Side-chain swaps in a minibinder against a transcriptional regulator

The surface this binder covered on its target, a transcriptional regulator, was a long, mostly helical face, with a strip of leucine, isoleucine and valine bordered by acidic residues and arginines. The 85-residue minibinder lay against it with its first and third helices. All structures and binding effects here were computed rather than measured, so however believable, they remain predictions.

Target sequence: MVGYAGTKETVLARLRRIEGQVRGLHRMVEQDTYCIDVLTQISAATRALEAVALNLLEEHLRHCVHDAITAGGPEAEEKITEAADAIRRLVRS

Starting binder: PEDPNETEEEREARRRRERKERRKRKYREFGKRTARDLREAVRERRGGEDEEDDEEVEAALRAMAEGDLEEIIAGLRELGRLVAQ

The two are predicted to dock like this:
């Protein structure tokens, strides 16, 4: 069993919800909604995408560590470090 | 529902704090889950035996499980270095 089957379903469900949020944003702009209210909803969608990113990173790290233990070596370390950098960038956004 | 005696400024401040705390909690839970998963993976490398962990490995895992965000990131990097040896 590939490790993404259960995570994929959860991620897709969250992305579908975010899709609805973006459709709502599109309607708000069409209706000339006050700019600050639109920005508030953009922020909400951004935080929702952040949650999806964290889910994906958790699964990625689990696979990276499993590979490191099974095969070892600098490639696994590079991927774990890459993931740590991605977390830092996500937090700062 | 909002407190009717709350000023608009107080309401905005409260909402900002609530969003900040929710985001902080999200990252903290990420660190705890990730540390748990990685601790299990390290133990699997040792064949599941209940042996004392390397002090450096345990410190990295503790930083991820108990630390703030910067400690989680630093712990993850250190663990990556340690498991690559």
């Amino acid at each position: 069993m590939v490790g993404y089957a259960g995570t994929k379903e959860t991620v897709l469900a969250r992305l579908r919800r975010i899709e609805g949020q973006v459709r709502g944003l599109h309607r708000m702009v069409e209706q000339d909604t006050y700019c600050i209210d639109v920005l508030t909803q953009i922020s909400a969608a951004t935080r929702a995408l952040e949650a999806v990113a964290l889910n994906l990173l958790e699964e990625h790290l689990r696979h990276c560590v499993h590979d490191a233990i099974t095969a070892g070596g600098p490639e696994a370390e590079e991927k774990i470090t890459e993931a740590a950098d991605a977390i830092r960038r996500l937090v700062r956004s | 529902p909002e407190d009717p005696n709350e000023t608009e400024e107080e309401r905005e401040a409260r909402r900002r704090r609530e969003r900040k705390e929710r985001r902080k909690r999200k990252y903290r839970e990420f660190g705890k889950r990730t540390a748990r998963d990685l601790r299990e993976a390290v133990r699997e490398r040792r064949g599941g035996e209940d042996e004392e962990d390397d002090e450096e490995v345990e410190a990295a895992l503790r930083a991820m499980a108990e630390g703030d965000l910067e400690e989680i990131i630093a712990g993850l990097r250190e663990l990556g270095r340690l498991v690559a040896q």

Each mutant was made from and compared with the template, meaning the best design so far. Swaps were always in the binder.

The first mutant combined Y to W at position 27 with G to A at position 80. Y27 had hydrogen-bonded to target E50 and rested on L54 and V91, while G80 grazed target E77 and I80. The calculation strongly disfavored the pair. No reliable pose emerged. Both swaps added bulk, so crowding was plausible at either site.

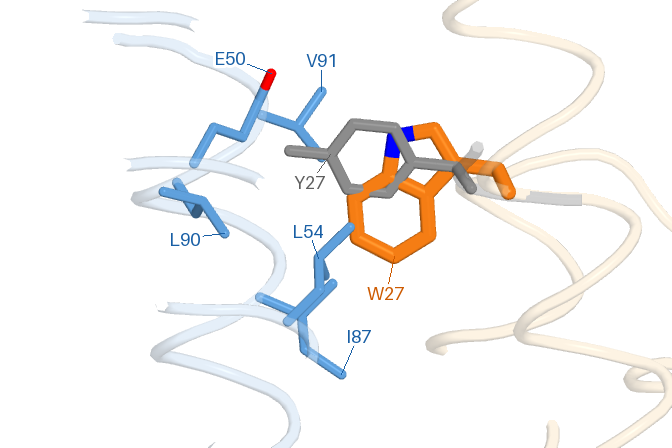
Y to W at position 27, overlaid on the template pose, with the old side chain gray, the new one orange and target E50, L54 and V91 blue. Dashes in these pictures mark polar contacts in a single prediction; a bond that most other predictions lack is treated as absent in the text.

Next came F to H at position 30, where the phenylalanine had lain against target L54, L57, E58 and I87. This was far inferior by the score, and the binder could not be placed with confidence. Histidine was probably too polar for that greasy patch.

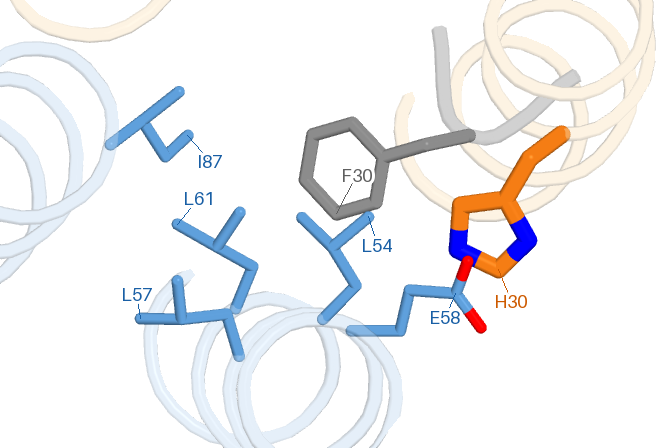
F to H at position 30, overlaid on the template pose near target L54, L57 and I87.

A to V at position 41 enlarged a first-helix residue that had hardly reached target V65 and I69. The calculation favored it, and it became the template. V41 packed against target V65 and H66, and its two extra methyl groups likely filled spare room. Elsewhere, binder V42 met target I69 and binder A84 gained a backbone hydrogen bond to target G73, although binder R23 lost its packing on target E50 and binder D37 came near the like charge of target E58.

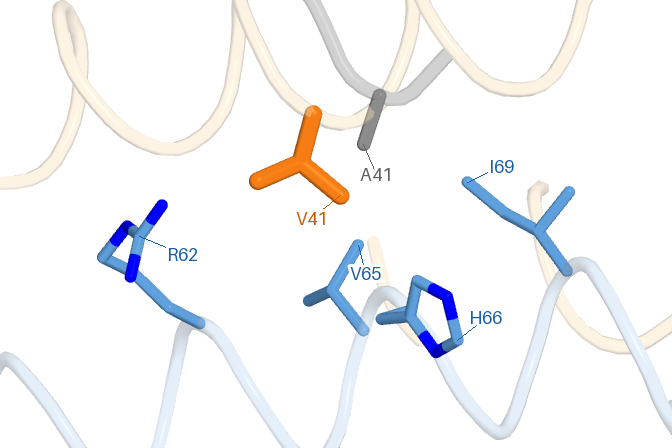
A to V at position 41, beside target V65, H66 and I69.

D to Y at position 37 replaced that aspartate, which lay against target R62. The mutant was heavily disfavored and had no dependable pose. A small acid may have suited the arginine better than a bulky ring, despite target E58 nearby.

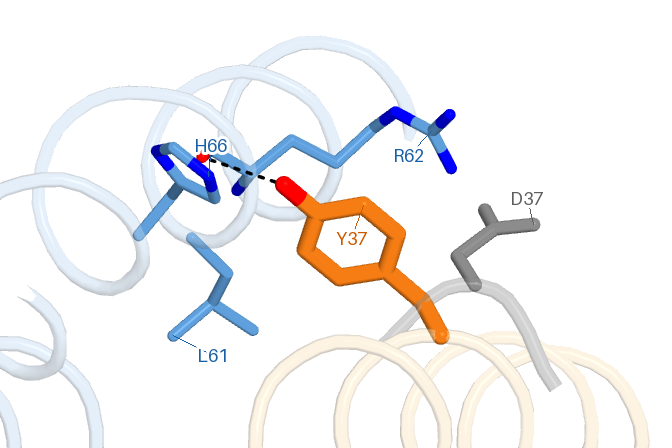
D to Y at position 37, with target L61, R62 and H66.

Near the binder's C terminus, A to H at position 84 changed the residue that touched target E77 and bonded to the G73 backbone. By the score it was much inferior, with the placement uncertain. Such a close backbone approach probably left little space for a ring.

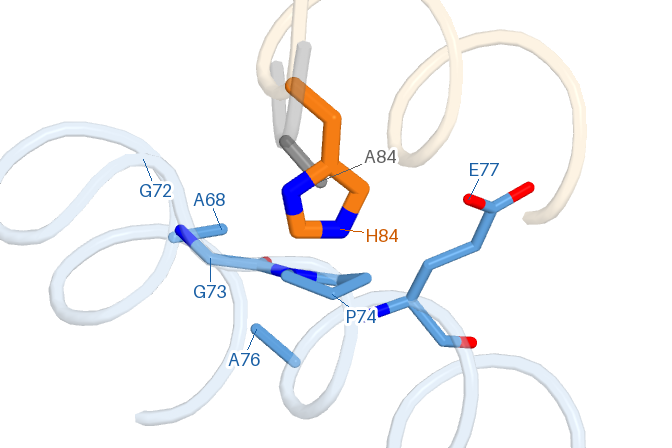
A to H at position 84, with target G72, G73 and E77.

In the third helix, L to T at position 79 altered a residue that only brushed target V65. The calculation disfavored it sharply and gave no trustworthy complex. That faint contact did not explain the loss, though the leucine may have supported the binder's own fold.

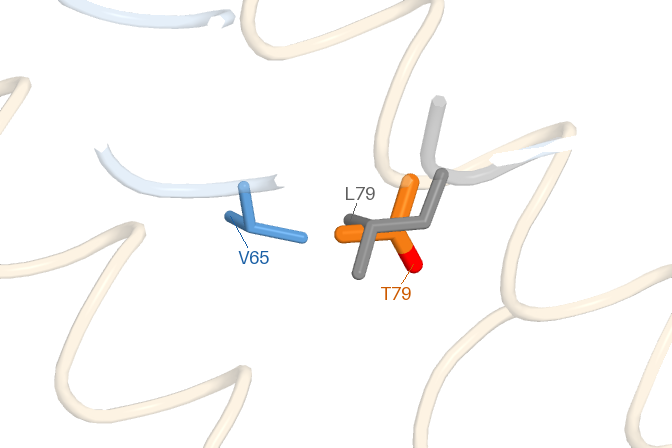
L to T at position 79, superimposed on the template pose by target V65.

F to Y at position 30 added a hydroxyl to the ring seated on target L54, E58 and I87. The result was far inferior, and no pose was convincing. Taken with the histidine mutant, this suggested that the site accepted polar atoms poorly.

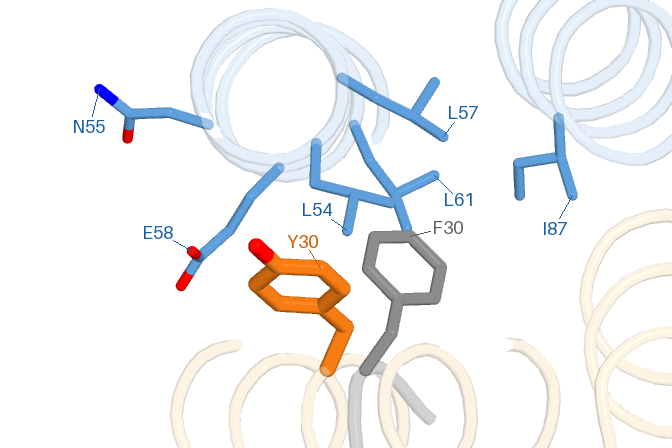
F to Y at position 30, among target L54, L57, E58 and I87.

Y to L at position 27 removed the tyrosine that bonded to target E50 and covered L54, I87 and V91. It was strongly disfavored, leaving the binding mode unresolved. Neither leucine nor tryptophan offers a hydroxyl on a ring, which may be what this boundary between charged and oily surface needed.

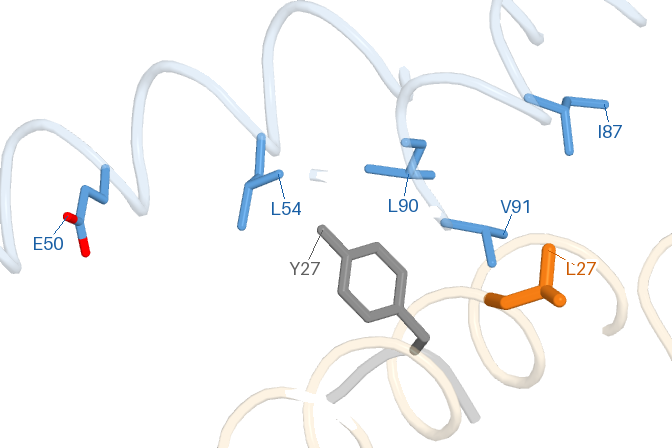
Y to L at position 27, facing target E50, L54 and V91.

V to E at position 41 put an acid where valine had met target V65 and H66. The score placed it far below the template, without a reliable pose. Burying a carboxylate against a valine would be expected to cost much of its hydration.

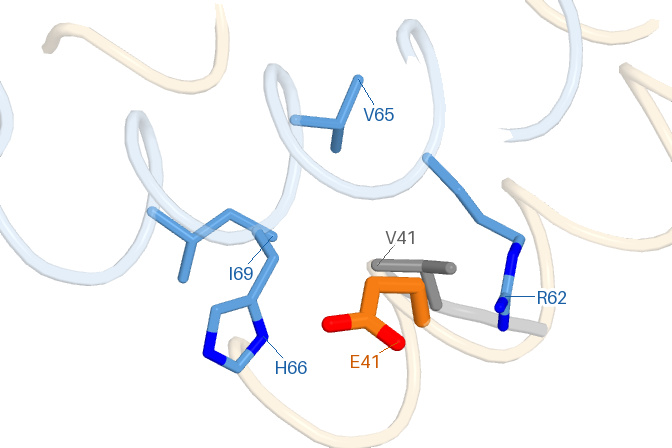
V to E at position 41, near target R62, V65 and H66.

One mutant paired R to Y at position 23 with L to Y at position 79. R23 had leaned on target V91, and L79 had skimmed target V65. The calculation heavily disfavored the combination and settled on no clear arrangement. Either ring might have fitted badly.

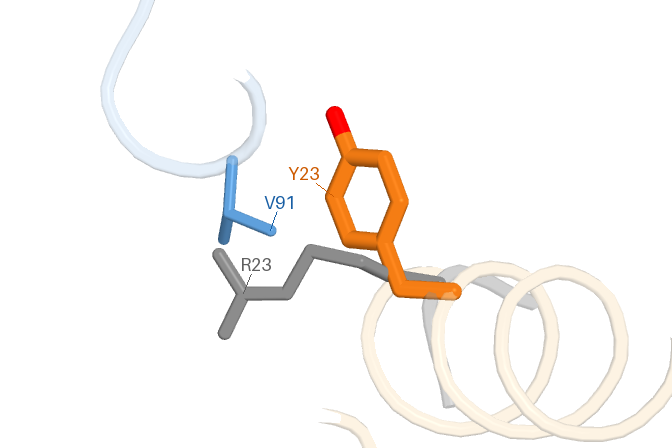
R to Y at position 23, laid over the template pose at target V91.

Another joined R to A at position 23 with I to V at position 73, shortening the residue on target V91 and the one on target A84, I87 and R88. It proved much inferior by the score, and its pose was doubtful. Lost packing at either position could have been responsible.

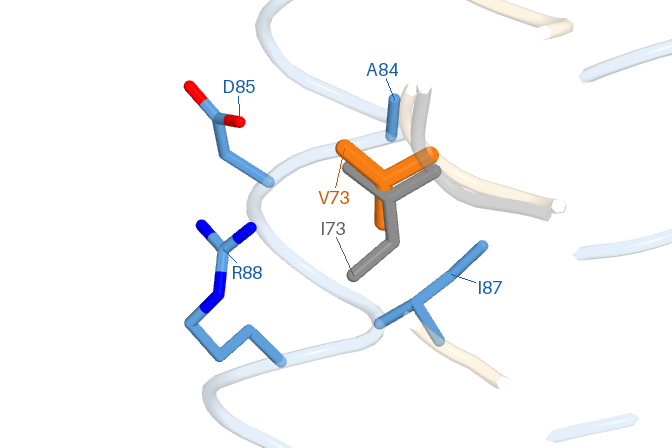
I to V at position 73, laid over the template pose at target A84, I87 and R88.

E to D at position 70 shortened an acid that formed a salt bridge with target R88. The score was essentially unchanged, and the template stayed. D70 made the same bridge, so the flexible arginine apparently accommodated either length.

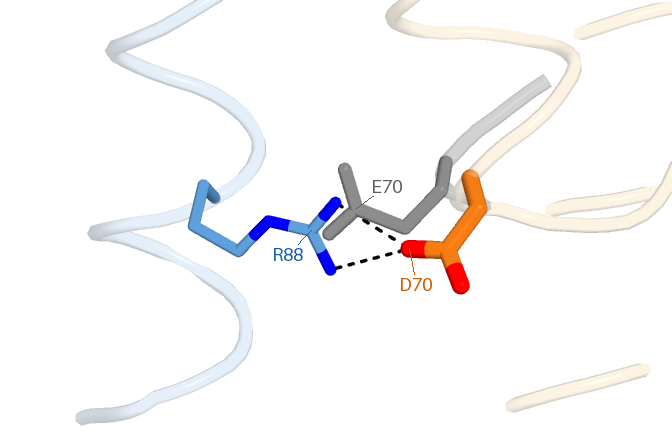
E to D at position 70, opposite target R88.

T to W at position 34 came with L to E at position 69. T34 had lightly touched target E58 and L61, and L69 had rested on target V91. This mutant was strongly disfavored and could not be positioned reliably. An oversized indole or a charge against valine could each have accounted for that.

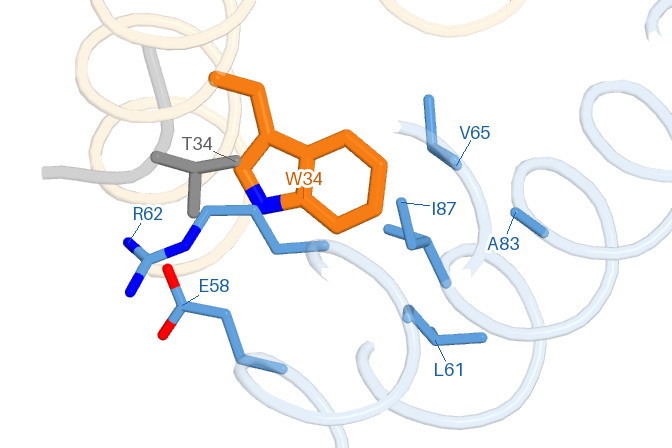
T to W at position 34, with target E58, L61 and R62.

V to T at position 83 exchanged a methyl for a hydroxyl on a side chain touching target I69. It was far inferior by the score. T83 still touched that isoleucine, so the contacts alone gave no explanation, but a polar group there may have been costly.

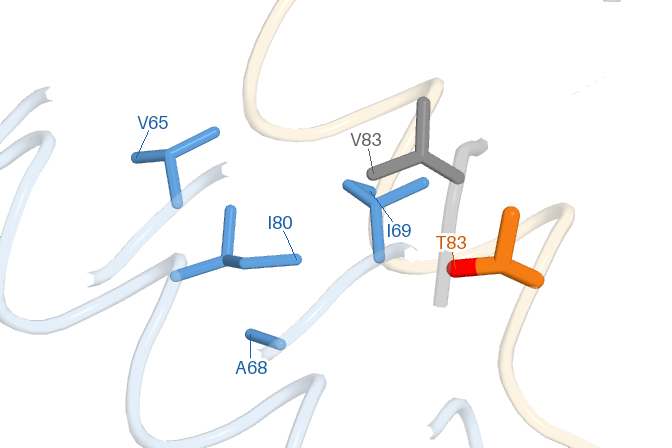
V to T at position 83, near target V65, A68 and I69.

L to F at position 69 and L to F at position 79 together enlarged the leucines lying on target V91 and just reaching target V65. The calculation disfavored them by a wide margin. F69 spread over target I87, R88 and V91, F79 packed against target V65, and binder R45 gained a hydrogen bond to target T70. However, binder I73 lost target A84 and R88, and binder V83 lost target I69. The rings may have propped the third helix away from its seat.

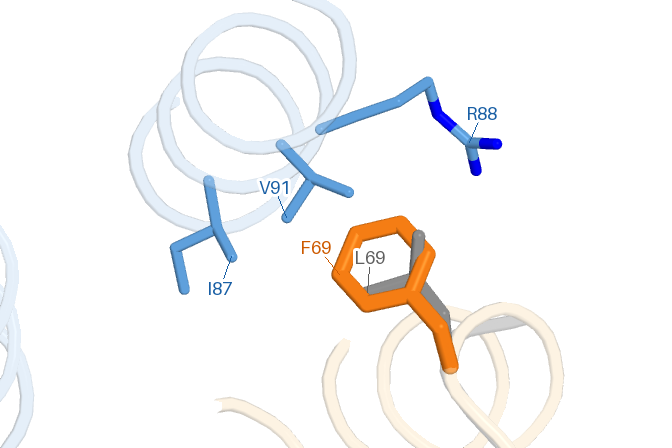
L to F at position 69, against target I87, R88 and V91.

D to G at position 37 was tried with L to K at position 76. D37 had contacted target R62, and L76 had sat on target L61 and A84. The pair was greatly inferior, with no credible pose. Glycine could have weakened the first helix, or lysine could have brought charge into the hydrophobic strip.

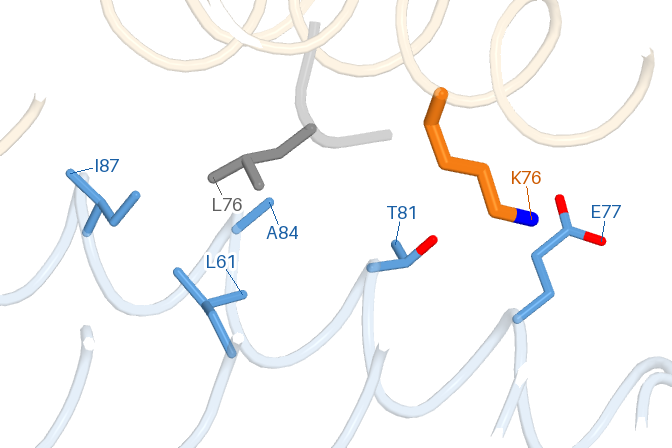
L to K at position 76, overlaid on the template pose near target L61, A84 and I87.

R to Q at position 23 accompanied V to A at position 41, changing the residues on target V91 and on target V65 and H66. The calculation strongly disfavored this mutant, and its placement was unclear. Undoing the earlier valine gain presumably contributed, but the glutamine's share was not isolated.

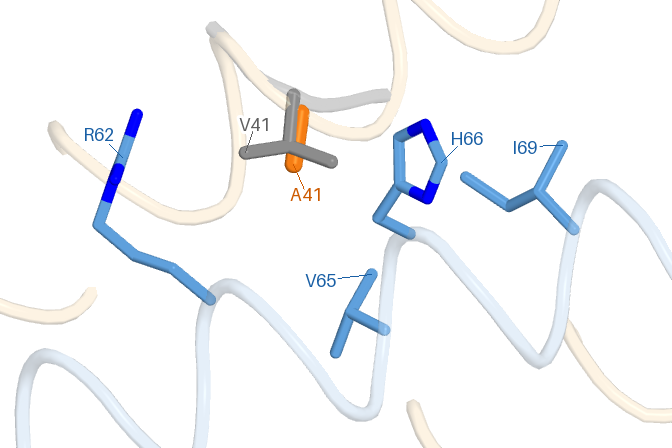
V to A at position 41, superimposed on the template pose by target V65, H66 and I69.

K to R at position 26 was combined with L to A at position 69. K26 had formed a salt bridge with target E50 and lain on L54, while L69 touched target V91. This mutant was superior by the score, and both swaps entered the template. R26 kept the lysine's contacts and added packing on target R47 despite their like charges, and A69 still reached target V91. Binder R23 regained its packing on target E50, while binder R77 drew near the like-charged target R88. The broader arginine or the smaller alanine may have let this end settle better, but neither was tested alone.

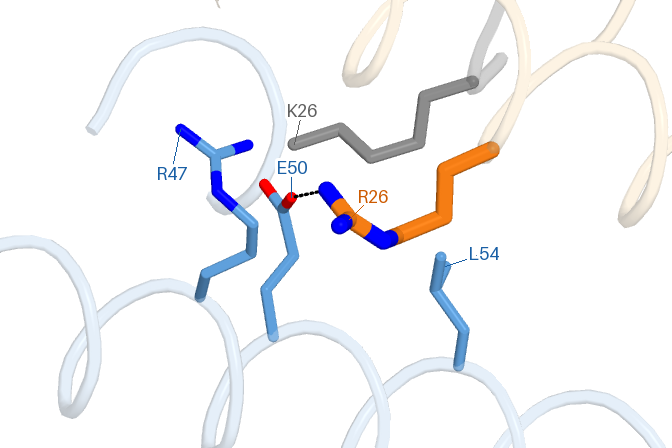
K to R at position 26, with target R47, E50 and L54.

R to A at position 81 trimmed an arginine resting on target E77. The calculation was about neutral, so the template kept R81. The alanine scarcely reached that glutamate, suggesting that the contact had contributed little.

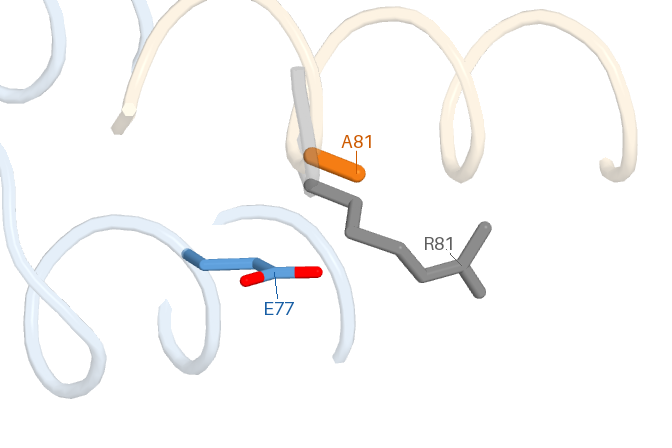
R to A at position 81, beside target E77.

The best design overall carried A to V at position 41, K to R at position 26 and L to A at position 69. It was far superior to the start by the score, and its interface was predicted with confidence.

Final binder: PEDPNETEEEREARRRRERKERRKRRYREFGKRTARDLREVVRERRGGEDEEDDEEVEAALRAMAEGDAEEIIAGLRELGRLVAQ

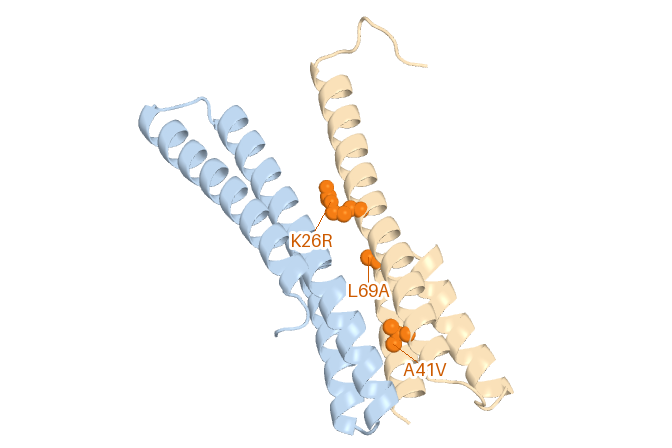
The final complex, with the target pale blue, the binder pale orange and the side chains changed from the start as orange spheres.

For this target, the predictions favored a closely fitted nonpolar center. Binder F30 lay on target L54, L57 and I87, binder I73 on target I87, and binder L76 on target L61, I80 and A84. Binder L38, V41, V42 and V83 covered the patch around target V65 and I69. Single swaps supported phenylalanine at position 30, tyrosine at 27, valine at 41 and 83, leucine at 79 and a small residue at 84, next to the target's loop.

Around that center, the favored design matched the target's charges, with binder R23 and R26 on target E50, binder R33 on target E58, binder D37 on target R62 and binder R77 on target D85. Positions 70 and 81 tolerated shorter side chains, and alanine served at 69 in the company of R26. The predictions argued against polar or charged groups on the hydrophobic strip, even a single hydroxyl, and against larger rings where smaller residues already fitted, even when those rings made new contacts of their own.